# Side-chain recognition between a nanobody and a bacterial cytosolic protein

The starting design is a 126-residue nanobody, modelled against a patch of helices and loops on a bacterial cytosolic protein.

Target sequence: MRTVYDIQQYLKRFGSYIYMGDRLADLEMMEFEVRELYRSKLMETKEYQTALLILKHEIASEKDKQKKG

Starting nanobody: EVQLVESGGGVVQPGGSLRLSCAASGFTVGSYVMYWYRQAAGIERELIASINDDGDTFYVDSVKGRFTISRDNSENTMYLQMNSLRAEDTGLYYCARLKGKKAISLFFALRYGLYWGQGTLVTVSS

Predicted complex (target, then binder):
Amino acid sequence: MRTVYDIQQYLKRFGSYIYMGDRLADLEMMEFEVRELYRSKLMETKEYQTALLILKHEIASEKDKQKKG
Amino acid sequence: EVQLVESGGGVVQPGGSLRLSCAASGFTVGSYVMYWYRQAAGIERELIASINDDGDTFYVDSVKGRFTISRDNSENTMYLQMNSLRAEDTGLYYCARLKGKKAISLFFALRYGLYWGQGTLVTVSS
Repeated sequence: MRTVYDIQQYLKRFGSYIYMGDRLADLEMMEFEVRELYRSKLMETKEYQTALLILKHEIASEKDKQKKG
Repeated sequence: EVQLVESGGGVVQPGGSLRLSCAASGFTVGSYVMYWYRQAAGIERELIASINDDGDTFYVDSVKGRFTISRDNSENTMYLQMNSLRAEDTGLYYCARLKGKKAISLFFALRYGLYWGQGTLVTVSS
């Protein structure tokens, strides 16, 4: 698991498709879903930690873009 | 109307095998995400396996390598092949279907957005 796309494919296995038309909103919903999968024992710790790092980085990057706009 | 009927449960010795069936009506099995859950006495139902419309599967660690989810569109039936059964596998097994073709929130969909079967009992006696 290395990219937001990989996280999207993981979520798709359970039927989750996050397309809200806003990238920051999509990323924040993905983080919520990843945390819930982990709490429910549907994602292993190593994958969870990696997914969170990817999402937090992308969320921070997206928030910086919106501040500069 | 959407209906799901489980069958194939029974009493089996540890190390044995069972094949559960989930006969579907009112929809085509291969068009929706479907799930197997199980419920041991005194415990909430837990998701153990899923198969999406693309055929991608997921298994929880406790059943991975022992259970296989599959479907047969010509029979409109989903299956769970359970091998190397253990006493801990004893419980009521449910099939479920996602209400929509996709979920925006798994948190809500897996709690409130499923159609359920009535369950089939599996007992693994030591």

Every structure and binding outcome here is computed, and none is measured. Numbering runs sequentially along each chain, not by an antibody scheme, and all edits are in the binder.

Binder residues L47, F58 and L106 gather around target F14, whose backbone forms a hydrogen bond with Y35 of CDR1. In CDR2, N52 bonds to the backbone of target K12 while D54 pairs with its charge. CDR3 lies along target G15 to Y17 and the helix carrying E33, E36 and L37. Framework K64 forms a salt bridge with target E44, which also lies near the like-charged binder D61. This is the first working design.

## Round 1: D54W+F58L

With D54W+F58L, predicted binding is reduced. Tryptophan removes the charge that pairs with target K12, and leucine replaces a ring resting on target R13, F14 and L42. The variant has no reliable pose, and either edit could be responsible.

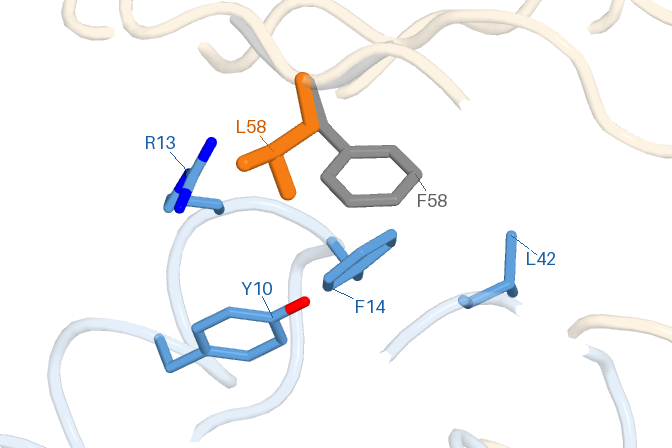
F58L overlaid on the earlier pose near target Y10, R13, F14 and L42, with the old side chain gray, the new one orange and target residues blue. The close-ups each come from a single predicted structure, whose polar contacts are dashed; the text follows the consensus of the predictions, so the two can differ.

## Round 2: A103Y+L106I

A103Y+L106I is predicted to destabilize the complex. Binder A103 shares a backbone hydrogen bond with target G15, and L106 nestles among target F14, S16, E33 and L37. Added bulk or altered branching might disturb these fits, but the new contacts are uncertain.

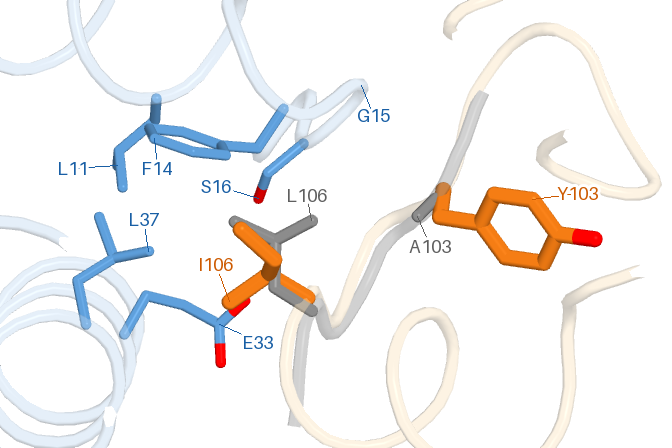
L106I and A103Y with target L11, F14, G15, S16, E33 and L37.

## Round 3: N52L

The predicted effect of N52L is negative. Asparagine bonds to the backbone of target K12 and leans on R13. Leucine has a similar size but no polar group, so a lost hydrogen bond is a plausible cause, although the variant cannot be placed with confidence.

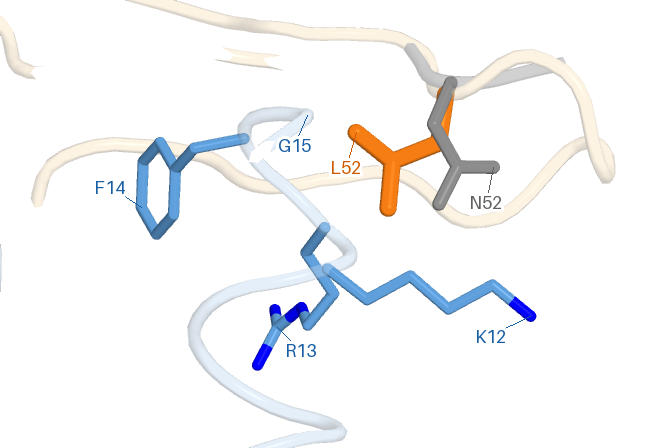
N52L overlaid on the earlier pose, beside target K12 to G15.

## Round 4: Y35V

Y35V leaves predicted binding essentially unchanged, and tyrosine stays. Valine gives up the hydrogen bond to target F14, and binder F58 leaves target R13. Meanwhile binder V33 settles against F14, which may offset those losses.

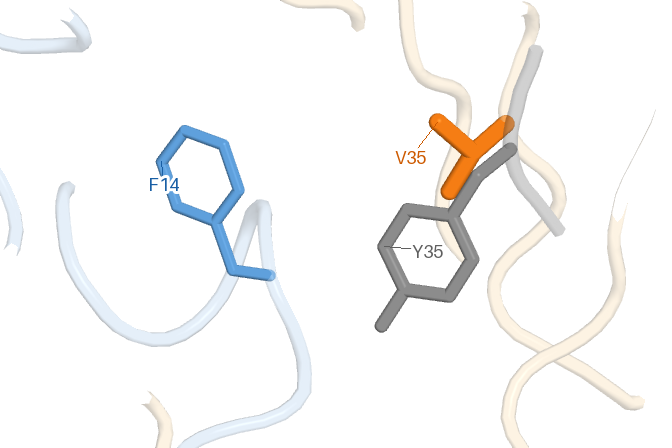
Y35V beside target F14.

## Round 5: V33A+S105T

Predicted binding is reduced by V33A+S105T. Binder V33 only grazes target R13 to G15, as binder S105 does target F32 and E33. These faint contacts do not explain the result, and no dependable new pose emerges.

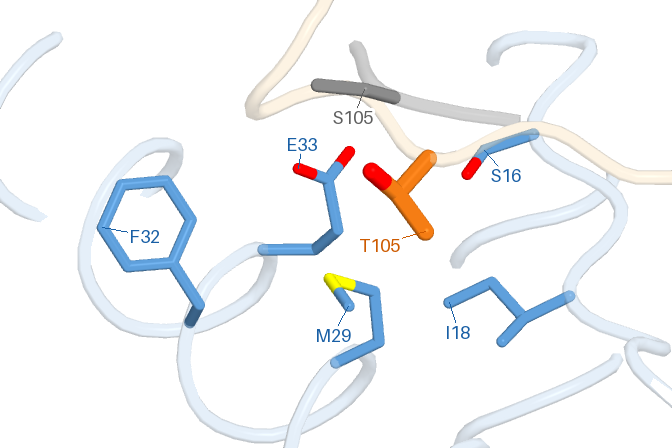
S105T with target S16, I18, M29, F32 and E33.

## Round 6: V33I

V33I has a negative predicted effect. Isoleucine adds a carbon where valine just brushes target R13, F14 and G15. Space may be limited here, though the variant's placement is too uncertain to show a clash.

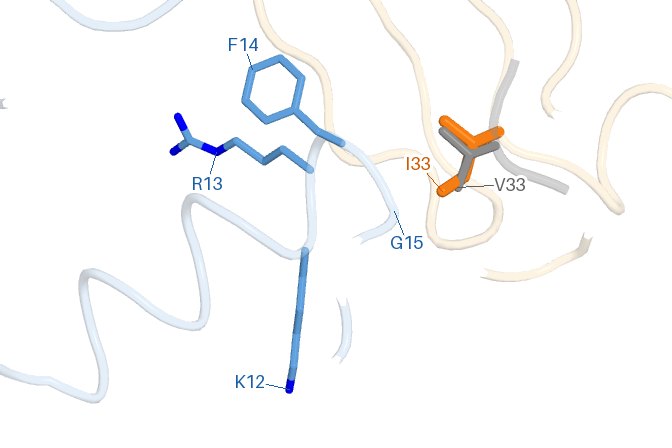
V33I beside target K12 to G15.

## Round 7: F58N+L106I

Together, F58N+L106I are predicted to destabilize the complex. Both original side chains cover target F14; one becomes polar, and the other branches closer to its backbone. No clear pose results. L106I also appears in round 2, which makes it suspect without isolating it.

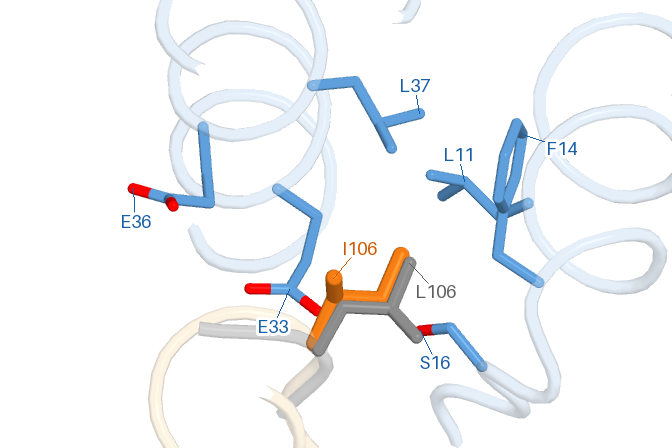
L106I among target L11, F14, S16, E33, E36 and L37.

## Round 8: L106E+F107Y

L106E+F107Y reduces predicted binding. In the old pose, glutamate would put a charge against hydrophobic target F14 and L37, close to acidic E33, while tyrosine would add a hydroxyl to the ring lying on target E36. The charge seems the likelier problem, but there is no trustworthy structure to check.

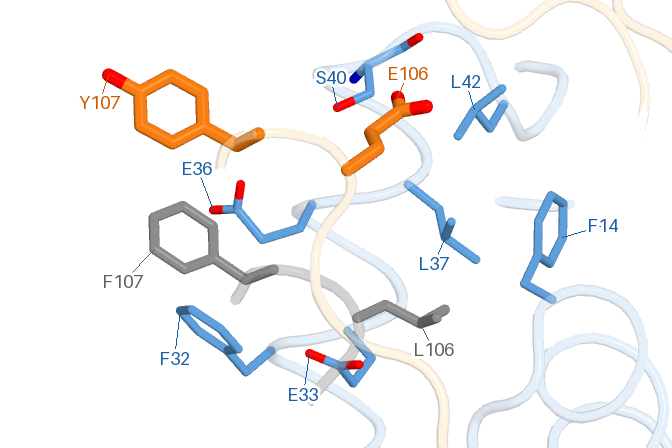
L106E and F107Y overlaid on the earlier pose, near target F14, E33, E36 and L37.

## Round 9: S50K+A103Y

For S50K+A103Y, the predicted effect is negative. Binder S50 sits at the edge of target R13 and F14, and A103 bonds to the backbone of target G15. Both edits add bulk, and lysine could also repel R13. With the new pose unresolved, either explanation remains open.

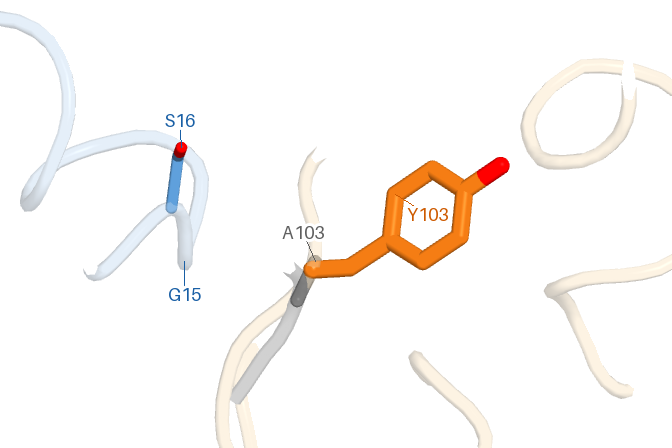
A103Y overlaid on the earlier pose, beside target G15 and S16.

## Round 10: F58G+K102F

With F58G+K102F, predicted binding is greatly improved, and this variant becomes the working design. Glycine keeps only a glancing contact with target R13 and F14, yet binder S50 now meets F14 and framework V60 rests on target K41 and L42. Binder D61 no longer presses against the like-charged target E44, and binder L106 loses touch with target L37.

Removing the ring may let the nanobody seat differently. At binder position 102, phenylalanine keeps lysine's contact with target Y17 and offers it an aromatic partner. Either edit, or both, may supply the gain.

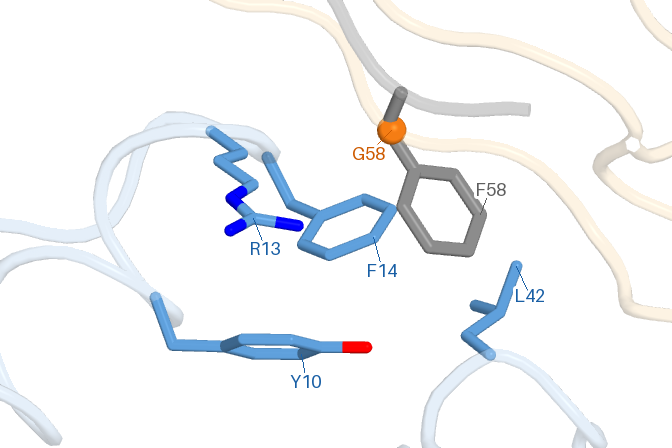
F58G with target Y10, R13, F14 and L42.

## Round 11: G58Y

G58Y is predicted to destabilize the complex severely. It returns a ring to the spot where glycine skims target R13 and F14, and no convincing pose remains. The new seating probably lacks room for an aromatic group, although this does not settle what K102F contributes.

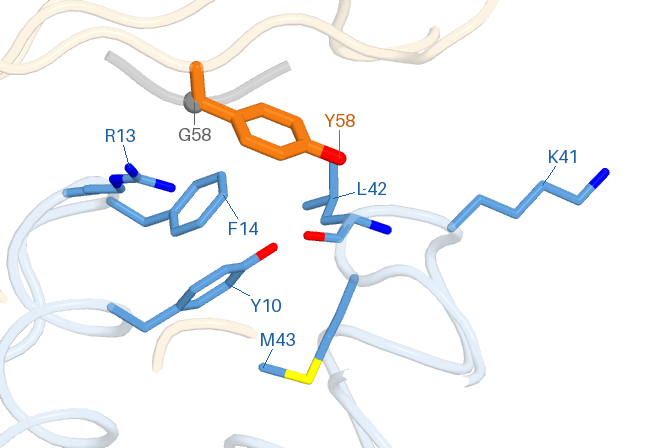
G58Y with target Y10, R13, F14 and K41 to M43.

## Round 12: A103T

A103T improves predicted binding and joins the working design. Threonine keeps the backbone hydrogen bonds that alanine now makes with target G15 and Y17. Binder N52, I104 and L106 gain contact with target K12, I18 and L37, respectively, while binder F107 leaves target F32. Threonine favors an extended backbone, so it may help by steadying this strand-like pairing.

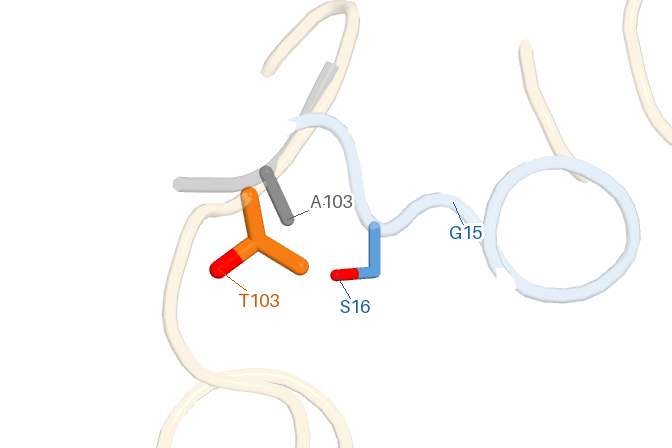
A103T beside target G15 and S16.

## Round 13: Y35M

The predicted effect of Y35M is strongly negative. Tyrosine now lies against target F14 as well as bonding to its backbone, whereas methionine hardly reaches it. Contacts with target G15 and K12 and a backbone bond to target K41 also disappear. Since valine is tolerated in round 4, tyrosine may matter more in the present seating.

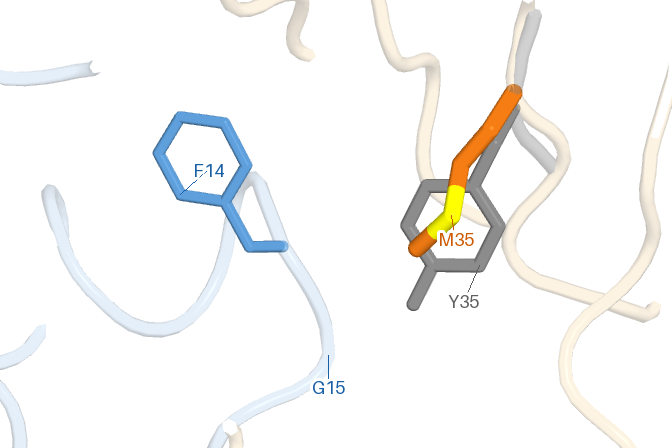
Y35M beside target F14 and G15.

## Round 14: Y35M+I104Y

Predicted binding is sharply reduced with Y35M+I104Y. Methionine again scarcely meets target F14, and the new tyrosine trades isoleucine's contact with target I18 for a light touch on M29 and E33. The salt bridge to target K12 is also lost. Y35M alone is already costly, so the share due to I104Y is unclear.

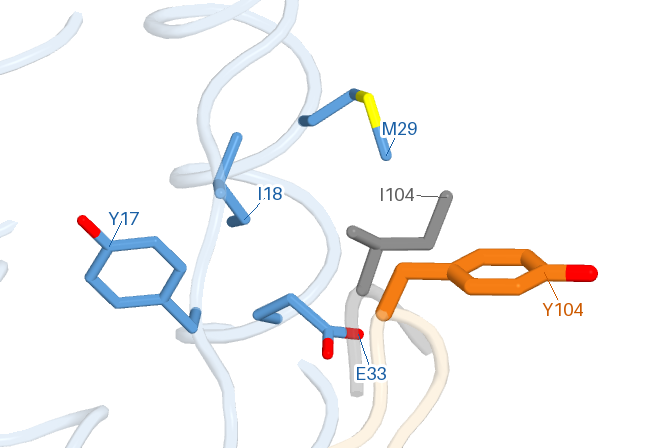
I104Y with target Y17, I18, M29 and E33.

## Round 15: L98F+I104E

L98F+I104E is predicted to destabilize the complex greatly. Glutamate would be a poor partner for hydrophobic target I18, which isoleucine covers, and phenylalanine might crowd target G15, which leucine only brushes. The variant lacks a credible pose, so both are conjectures.

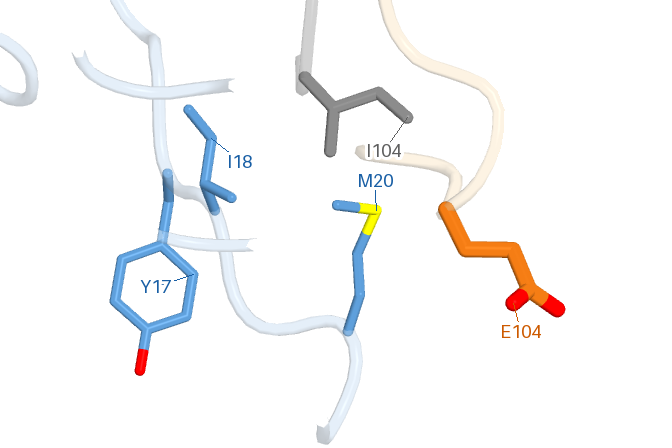
I104E overlaid on the earlier pose, near target Y17, I18 and M20.

## Round 16: D54T+L106F

D54T+L106F has a negative predicted effect. Threonine forfeits the salt bridge to target K12. Phenylalanine keeps the backbone bond to target E33 and still covers F14 and L37, but its side chain leaves S16 and E33 for L42. Binder I104 exchanges its contact with target I18 for a backbone bond to S16. The lost charge pair or the shifted loop could account for the result.

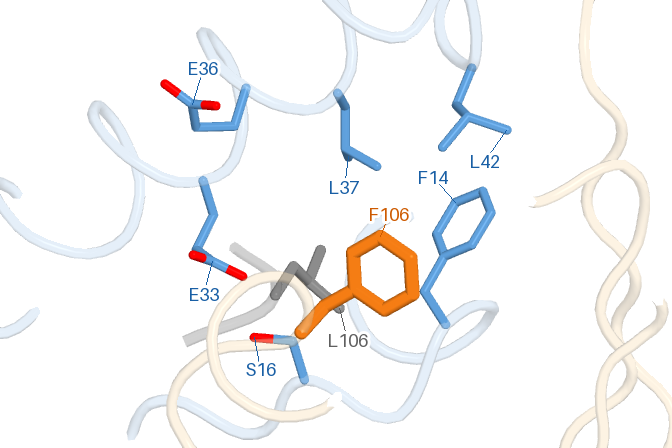
L106F among target F14, S16, E33, E36, L37 and L42.

## Round 17: S50V

With S50V, predicted binding is much reduced. Valine touches target F14 as serine does, but cannot make its hydrogen bond to the backbone of target R13. Binder Y35 and N52 also lose their packing against target F14 and K12, respectively. A small hydroxyl-bearing side chain appears to suit this spot in both size and polarity.

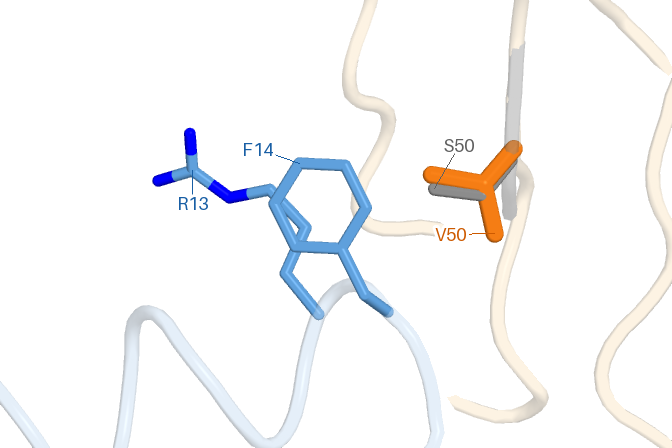
S50V beside target R13 and F14.

## Round 18: D56P+S105A

D56P+S105A is predicted to destabilize the complex strongly. Before and after, these positions only graze target R13 and E33, respectively. However, binder N52 stops resting on target K12 and R13, and binder D54 loses its salt bridge. Proline may distort CDR2, though a contribution from S105A cannot be excluded.

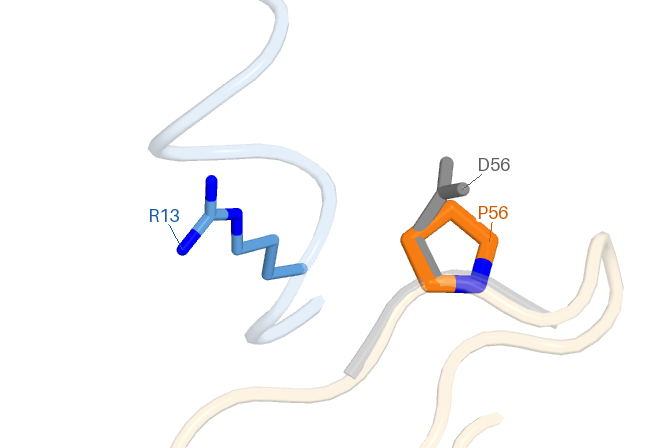
D56P beside target R13.

## What the target wants from a binder

The best design is that of round 12, carrying F58G+K102F+A103T. Its predicted binding is greatly improved over the start, and its interface is modelled with moderate confidence.

Final nanobody: EVQLVESGGGVVQPGGSLRLSCAASGFTVGSYVMYWYRQAAGIERELIASINDDGDTGYVDSVKGRFTISRDNSENTMYLQMNSLRAEDTGLYYCARLKGKFTISLFFALRYGLYWGQGTLVTVSS

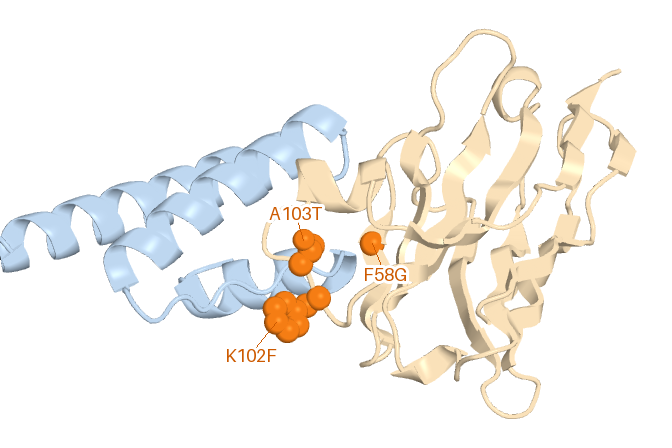
The final complex, with the target pale blue, the binder pale orange and side chains that differ from the start as orange spheres.

The predictions favor a binder that surrounds target F14 and bonds to the nearby backbone. Tyrosine at binder position 35, serine at 50 and asparagine at 52 supply those bonds, with valine preferred to isoleucine at 33. Glycine at 58 appears to leave room for framework V60 to meet target K41 and L42.

In CDR3, they favor threonine at 103, pairing through its backbone with target G15 and Y17. Around it, hydrophobic F102, I104 and L106 cover target Y17, I18 and the F14/L37 patch, respectively, though none is edited alone. Binder D54, K64 and R111 complement the charges of target K12, E44 and E36, with their separate contributions also untested.

The predictions disfavor tyrosine at binder position 58, nonpolar replacements at 50 and 52, and methionine at 35. Paired edits suggest, less firmly, avoiding a large ring at 103, acidic side chains at 104 or 106, and proline at 56.